The target was a DUF2846 domain-containing protein from Sphingomonadaceae.

Target sequence: MIRSVAAAALLIAVPVSAQDAVPTEAEGKIVIYRGGSVWGAGVACPVRYEGKEVVELGRGKFAEWSVAPGRYILTNKTASVEVNVAAGETRYVRCQIKTGFMSGRADLQIVDRASFEDVQGDLERKDIAAR

Starting antibody Fv, numbered sequentially along each chain: VH: QVQLQQSGADLVRPGASVKLSCTASGFTSTSYIIHWVKQRPEQGLEWIGRIDLVDGSTKYAPKFQDKATLTADTSSNTAYLQLSSLTSEDTAVYYCGRISRHGSWGQGTTLTVSS VL: DIVMTQSQKLMSTSVGDRVSITCKASQIVYNYLAWYQQKPGQSPKPLIYLASRRNTGVPDRFTGSGSGTDFTLTINNVQSDDLADYFCLQFLNGTLTFGAGTKLELK

Predicted complex (target, then binder):
Amino acid sequence: MIRSVAAAALLIAVPVSAQDAVPTEAEGKIVIYRGGSVWGAGVACPVRYEGKEVVELGRGKFAEWSVAPGRYILTNKTASVEVNVAAGETRYVRCQIKTGFMSGRADLQIVDRASFEDVQGDLERKDIAAR
Amino acid sequence: QVQLQQSGADLVRPGASVKLSCTASGFTSTSYIIHWVKQRPEQGLEWIGRIDLVDGSTKYAPKFQDKATLTADTSSNTAYLQLSSLTSEDTAVYYCGRISRHGSWGQGTTLTVSS
Amino acid sequence: DIVMTQSQKLMSTSVGDRVSITCKASQIVYNYLAWYQQKPGQSPKPLIYLASRRNTGVPDRFTGSGSGTDFTLTINNVQSDDLADYFCLQFLNGTLTFGAGTKLELK
């Protein structure tokens, strides 16, 4: 009768896989989007975190970025925004091309869920670049 | 609130072409994508494609790539669906619509293809 | 192509009942799923978008749930005005595919 040995073998295998993948806290999410305005259609909206590009958004695109809870400073060439994300929370960031004396510039704004949901049906989802 | 008004019913012969219209009106500055769908009796809804009223870009379902042409007149907020080489399989109600929290759909245009 | 499957073609119910209509996607569509109602001779009417959000003007007895591939539309306290066809659709990446529909009829 080898019931105990089989159970012990299963327990030995489990700790190895759990060590590499166990999250310490529930993830949050940052949704980044750019509406369909024709204003500045040729201007790209790169979004960076810690100097690395997370995504580049053209007109009518959005991306979903799963992140650990924490403080995120997102930047592009002309703007920055601070996003605080709690466990299980989704935060929404709009990239918008703004007018000025210079050529069009991409701005980053924290917006609410309703703002994204009002336009999401028109937007195309883009995969987040690997980090 | 955005309203979509479609062109009236049409009766056409096999082999002809037809152009259906969908005009958007009402209060919106952010809605720009118009979808077209086909519904035959006792058949489900089939997506034909969509057009961006702002820049004219399109996407088509593979089944309709050689059947349908989507165009737009931005100045009048009107989308057009042109169907070519009509057969009895094109007899259907055609809807235009928007996917959003405030989504709305046109009243439908009945197309009858009859010899 | 993403295929949307509604396994229930026809459901019979009574006024006041609770009804659940299911929809399954062939691939993950996250929460980019909508539910539509259609009565004979009428255009499709939006009910739910983003899997769980009611469209403007939709009564709270309609609720949507699920994510990924498995979705449910629940109608509480069914009214005679709710007797219609119900379609799910996915809108991931700006393209649409529809379920075949579920007809809700009165016993």

All structures and binding effects described here were predicted by computation, not measured.

The first step changed VH Ile33 to His in CDR-H1, where the isoleucine packed against target Asp122. The design scored above the start and became the parent. His33 kept the packing and added hydrogen bonding involving the backbone of Asp122, while the pose shifted and VH Arg98 formed a salt bridge with that aspartate. These polar contacts probably explained the gain in this setting.

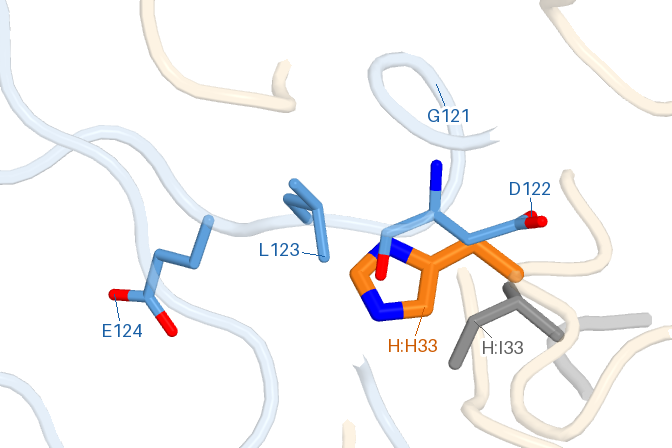
VH Ile33 to His is shown with target Gly121, Asp122, Leu123 and Glu124, with the old side chain gray, the new one orange and the target blue. Dashes in these pictures mark polar contacts in a single prediction; only those that persist from model to model count as bonds in the text.

The next step combined VH Ile99 to Ser with VL Tyr49 to Phe. Ile99, in CDR-H3, only grazed target Gly121, whereas the framework tyrosine packed on target Glu117 and hydrogen-bonded to Gln120 and the Gly121 backbone. The predicted effect was negative. Ser99 bonded to the Gly121 backbone, but Phe49, lacking a hydroxyl, kept only its packing. The pose moved, and the Arg98 salt bridge was lost. Neither edit could be blamed from this pair alone.

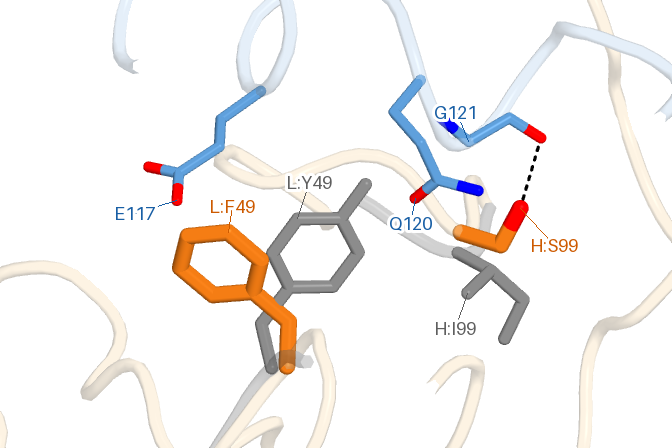
VL Tyr49 to Phe and VH Ile99 to Ser are shown with target Glu117, Gln120 and Gly121.

VH Ile99 to Ser was then made alone, again replacing the slight contact with target Gly121. It scored below the parent. Serine bonded to the Gly121 backbone, but in the shifted pose VL Tyr49 lost its bonds to that backbone and to target Gln120. The new bond may have come at the expense of better ones.

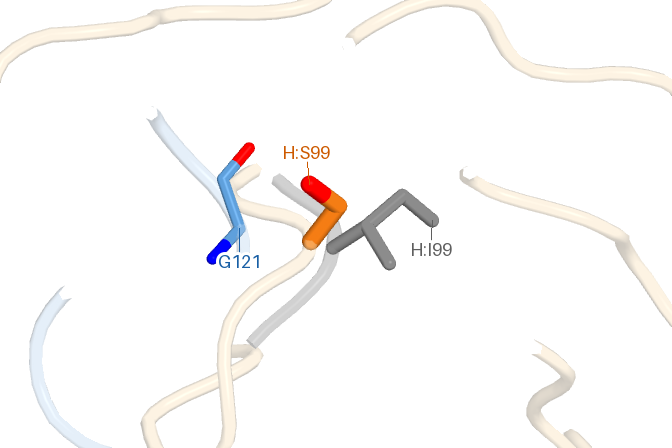
VH Ile99 to Ser is shown beside target Gly121.

VL Tyr49 to Asn replaced the ring that lay on target Glu117 and bonded to Gln120 and Gly121. This had a negative predicted effect. Asn49 made no stable contact with the target, and the pose changed. Although it could form hydrogen bonds, asparagine was probably too short to reach the tyrosine's partners.

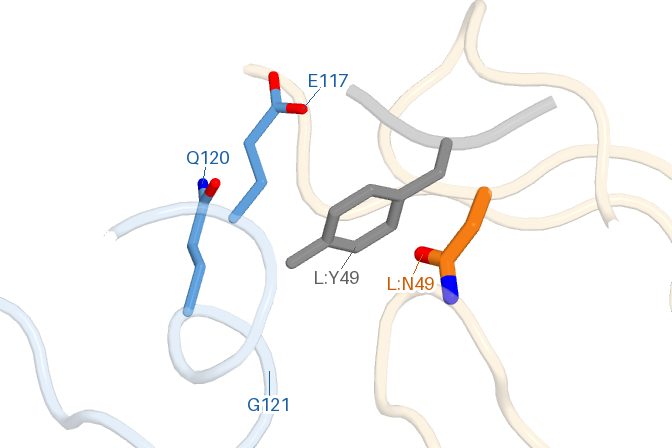
VL Tyr49 to Asn is shown with target Glu117, Gln120 and Gly121.

The following step paired VL Tyr32 to Phe with VL Gly94 to Asn. Tyr32, in CDR-L1, packed against target Phe62, Glu64, Gln120 and Arg125 and hydrogen-bonded to Glu64; Gly94, in CDR-L3, had no lasting contact. The pair scored above the parent, and both edits were carried forward. Phe32 retained the packing on Phe62 and Gln120, and Asn94 bonded to the backbone of target Asp122. As the pose shifted, VH Tyr32 gained a backbone bond to Asp122 and VH His33 lost its hydrogen bonds there. The new CDR-L3 anchor may have helped, but the two edits were never separated.

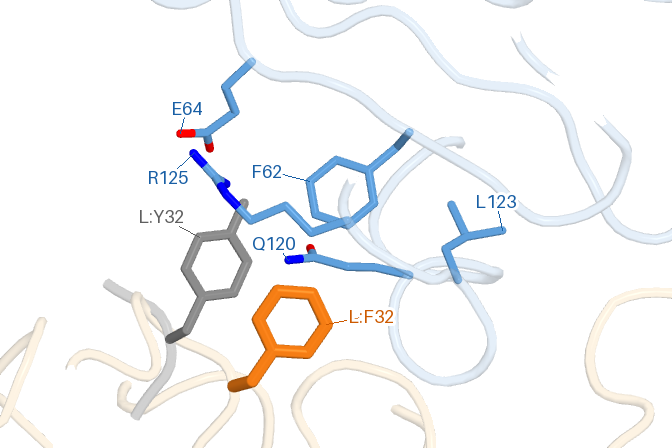
VL Tyr32 to Phe is shown with target Phe62, Glu64, Gln120, Leu123 and Arg125.

In CDR-H2, VH Asp55 to Met altered a residue that formed a salt bridge with target Arg59. The design scored level with the parent, which was retained. Methionine packed on target Val38 and Arg59, so nonpolar contact seemed to compensate for the missing charge.

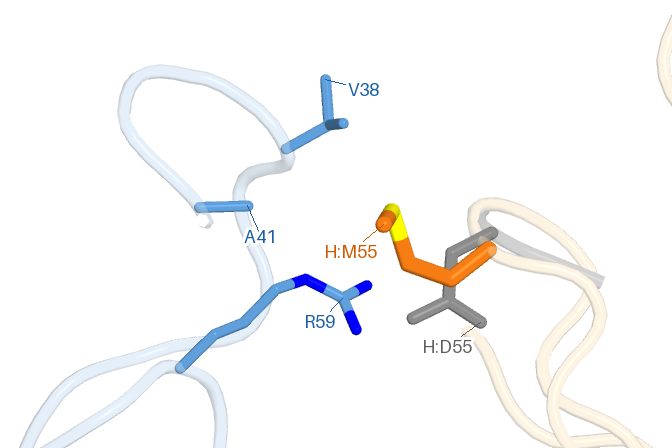
VH Asp55 to Met is shown with target Val38, Ala41 and Arg59.

VH Asp52 to Asn changed the neighboring aspartate, also salt-bridged to target Arg59. Here the predicted effect was negative. Asn52 held no steady contact, and packing was lost between VH Val54 and Arg59 and between VH Thr30 and target Val119. Since the two side chains were similar in size, the missing charge was the likely cause.

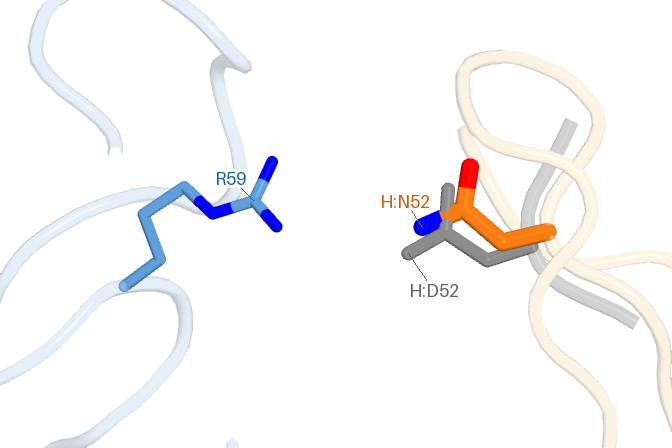
VH Asp52 to Asn is shown beside target Arg59.

VL Asn31 to Leu came next, at a CDR-L1 position that hydrogen-bonded to target Gln120 in the parent. The design scored far below the parent. Leucine made no persistent contact, and no other contacts changed. The amide's bond to Gln120, which a hydrocarbon side chain could not supply, therefore appeared to matter greatly.

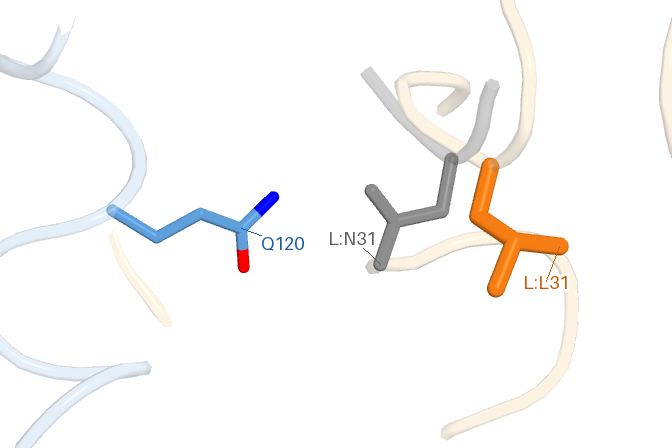
VL Asn31 to Leu is shown beside target Gln120.

VH Ile99 to Val shortened a side chain that now brushed target Gly121 and Asp122. The predicted effect was neutral, and the parent stayed. Valine touched both just as lightly. Together with the serine result, this suggested that a branched nonpolar residue suited the position and that its exact length mattered little.

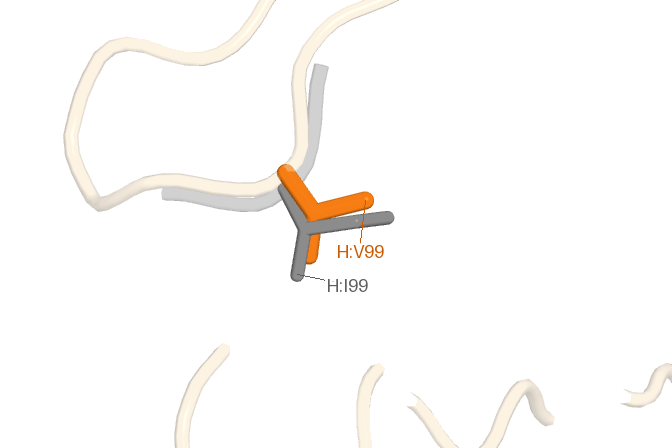
VH Ile99 to Val is shown, with no target residue near enough to be drawn.

In CDR-H1, VH Thr30 to Ile replaced a residue packed against target Val119. It scored about the same as the parent and was not kept. Isoleucine made the same contact, so the extra nonpolar bulk apparently added little.

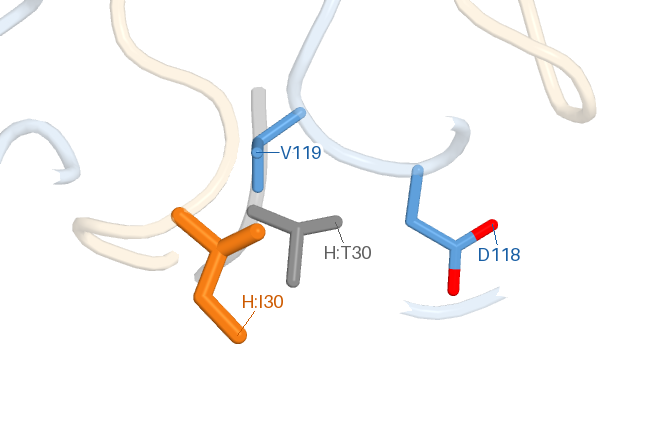
VH Thr30 to Ile is shown with target Asp118 and Val119.

VL Leu50 to Asn and VL Phe91 to Leu were then made together. Leu50, in CDR-L2, rested on target Glu117 and Gln120, and Phe91, in CDR-L3, on target Gly121. The predicted effect was strongly negative. Leu91 still packed on Gly121, but Asn50 scarcely reached its partners, and VL Tyr49 lost its bonds to the backbone of Glu117 and Gly121. The pair probably loosened the fit against this target helix.

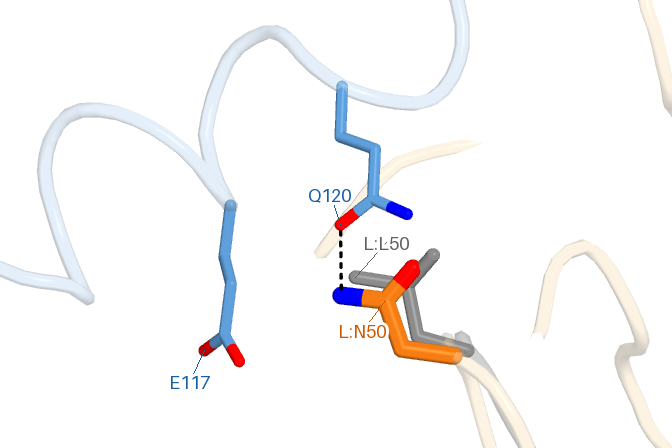
VL Leu50 to Asn is shown with target Glu117 and Gln120.

VL Phe91 to Leu was next made alone, replacing the ring on target Gly121. The design scored below the parent, though by less than the pair had, implying that Asn50 had added to that loss. Leucine kept the Gly121 contact, but despite some gains elsewhere, VL Asn31 lost its bond to target Gln120 and VL Tyr49 its bond to the Glu117 backbone. A flat ring may have seated the helix better for these neighbors.

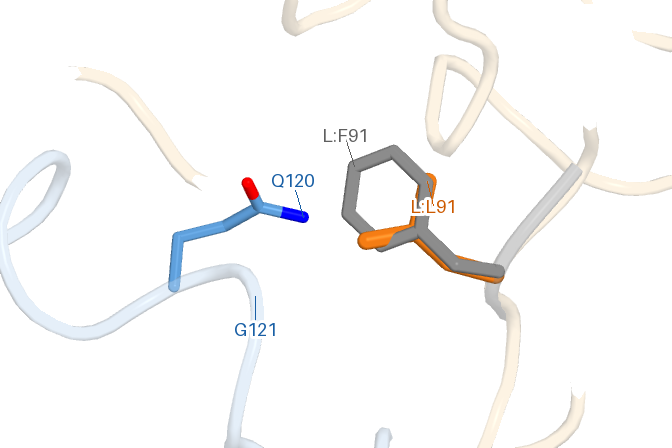
VL Phe91 to Leu is shown with target Gln120 and Gly121.

VH His33 to Ile restored the starting residue where the histidine now only packed on target Asp122. The predicted effect was positive, and this design became the parent. Isoleucine kept the packing, while VH Tyr32 gained a bond to the Asp122 backbone, VH Arg50 formed a salt bridge with target Glu124, and VL Asn94 packed on Glu124. Histidine's advantage had seemingly depended on hydrogen bonds that disappeared with the VL edits.

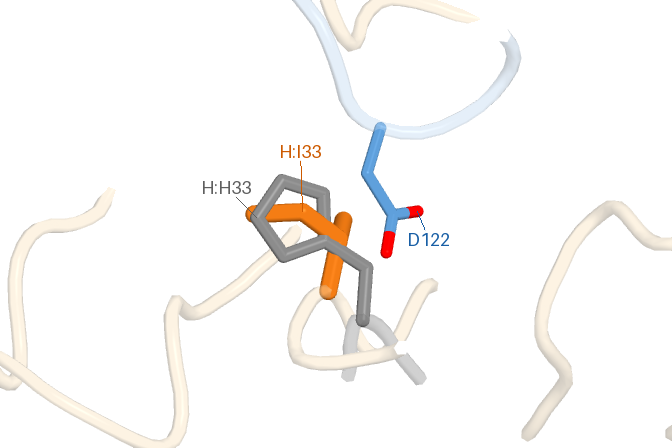
VH His33 to Ile is shown beside target Asp122.

VH Asp52 to Gly removed the side chain from a salt bridge with target Arg59. The design scored below the parent. Glycine had no stable contact, and new contacts to target Gly36 and Asp122 were accompanied by losses at VH Thr30 and Tyr32. As with asparagine, the absent carboxylate was the likeliest explanation.

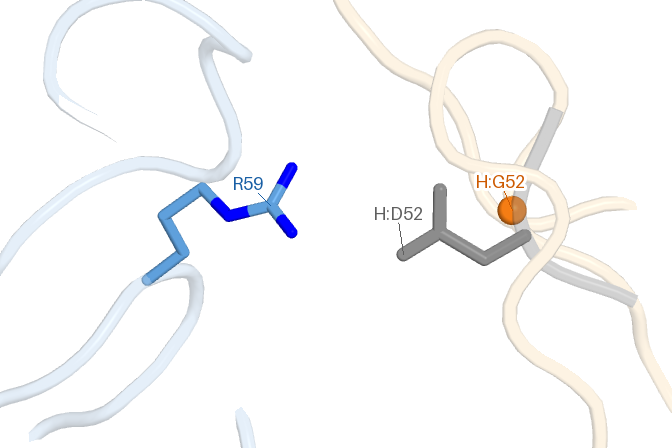
VH Asp52 to Gly is shown beside target Arg59.

The best design was thus the one with VH Ile33 restored. It differed from the start only by VL Tyr32 to Phe and VL Gly94 to Asn, yet scored far above it, with a confidently predicted interface.

Final design: VH: QVQLQQSGADLVRPGASVKLSCTASGFTSTSYIIHWVKQRPEQGLEWIGRIDLVDGSTKYAPKFQDKATLTADTSSNTAYLQLSSLTSEDTAVYYCGRISRHGSWGQGTTLTVSS VL: DIVMTQSQKLMSTSVGDRVSITCKASQIVYNFLAWYQQKPGQSPKPLIYLASRRNTGVPDRFTGSGSGTDFTLTINNVQSDDLADYFCLQFLNNTLTFGAGTKLELK

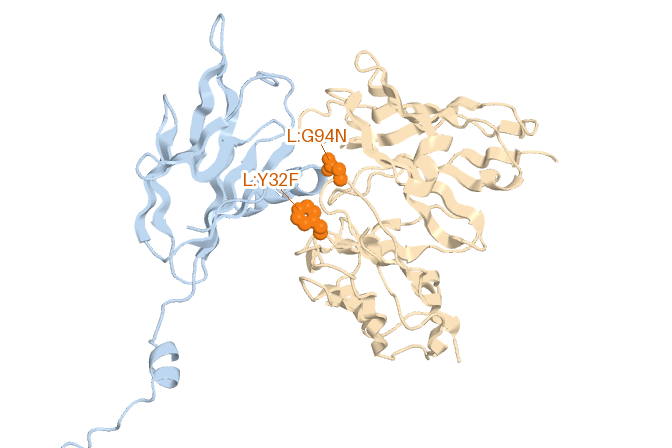
The final complex is shown with the target pale blue, the binder pale orange and the side chains that differ from the start as orange spheres.

Overall, the predictions favored a close fit to the target helix from Glu117 to Asp122. This called for an amide at VL position 31 bonding to Gln120, a tyrosine at VL 49 reaching the helix backbone, a nonpolar leucine at VL 50 and an aromatic ring at VL 91 against Gly121. VL Phe32, on target Phe62 and Gln120, and VL Asn94, at the Asp122 backbone, were favored as a pair, and alongside them isoleucine was preferred to histidine at VH 33.

Around the helix, the predictions favored a carboxylate at VH 52 for target Arg59. The best design also met target Glu124 with VH Arg50 and Lys59, and Glu117 with VL Arg53, although these residues were never varied. VH 55 tolerated methionine, VH 30 isoleucine and VH 99 valine, all without predicted gain. The edits to avoid were those that neutralized VH Asp52, made VL Asn31 nonpolar, took the ring from VL 49 or 91, or put a small polar residue at VH 99 or, probably, VL 50.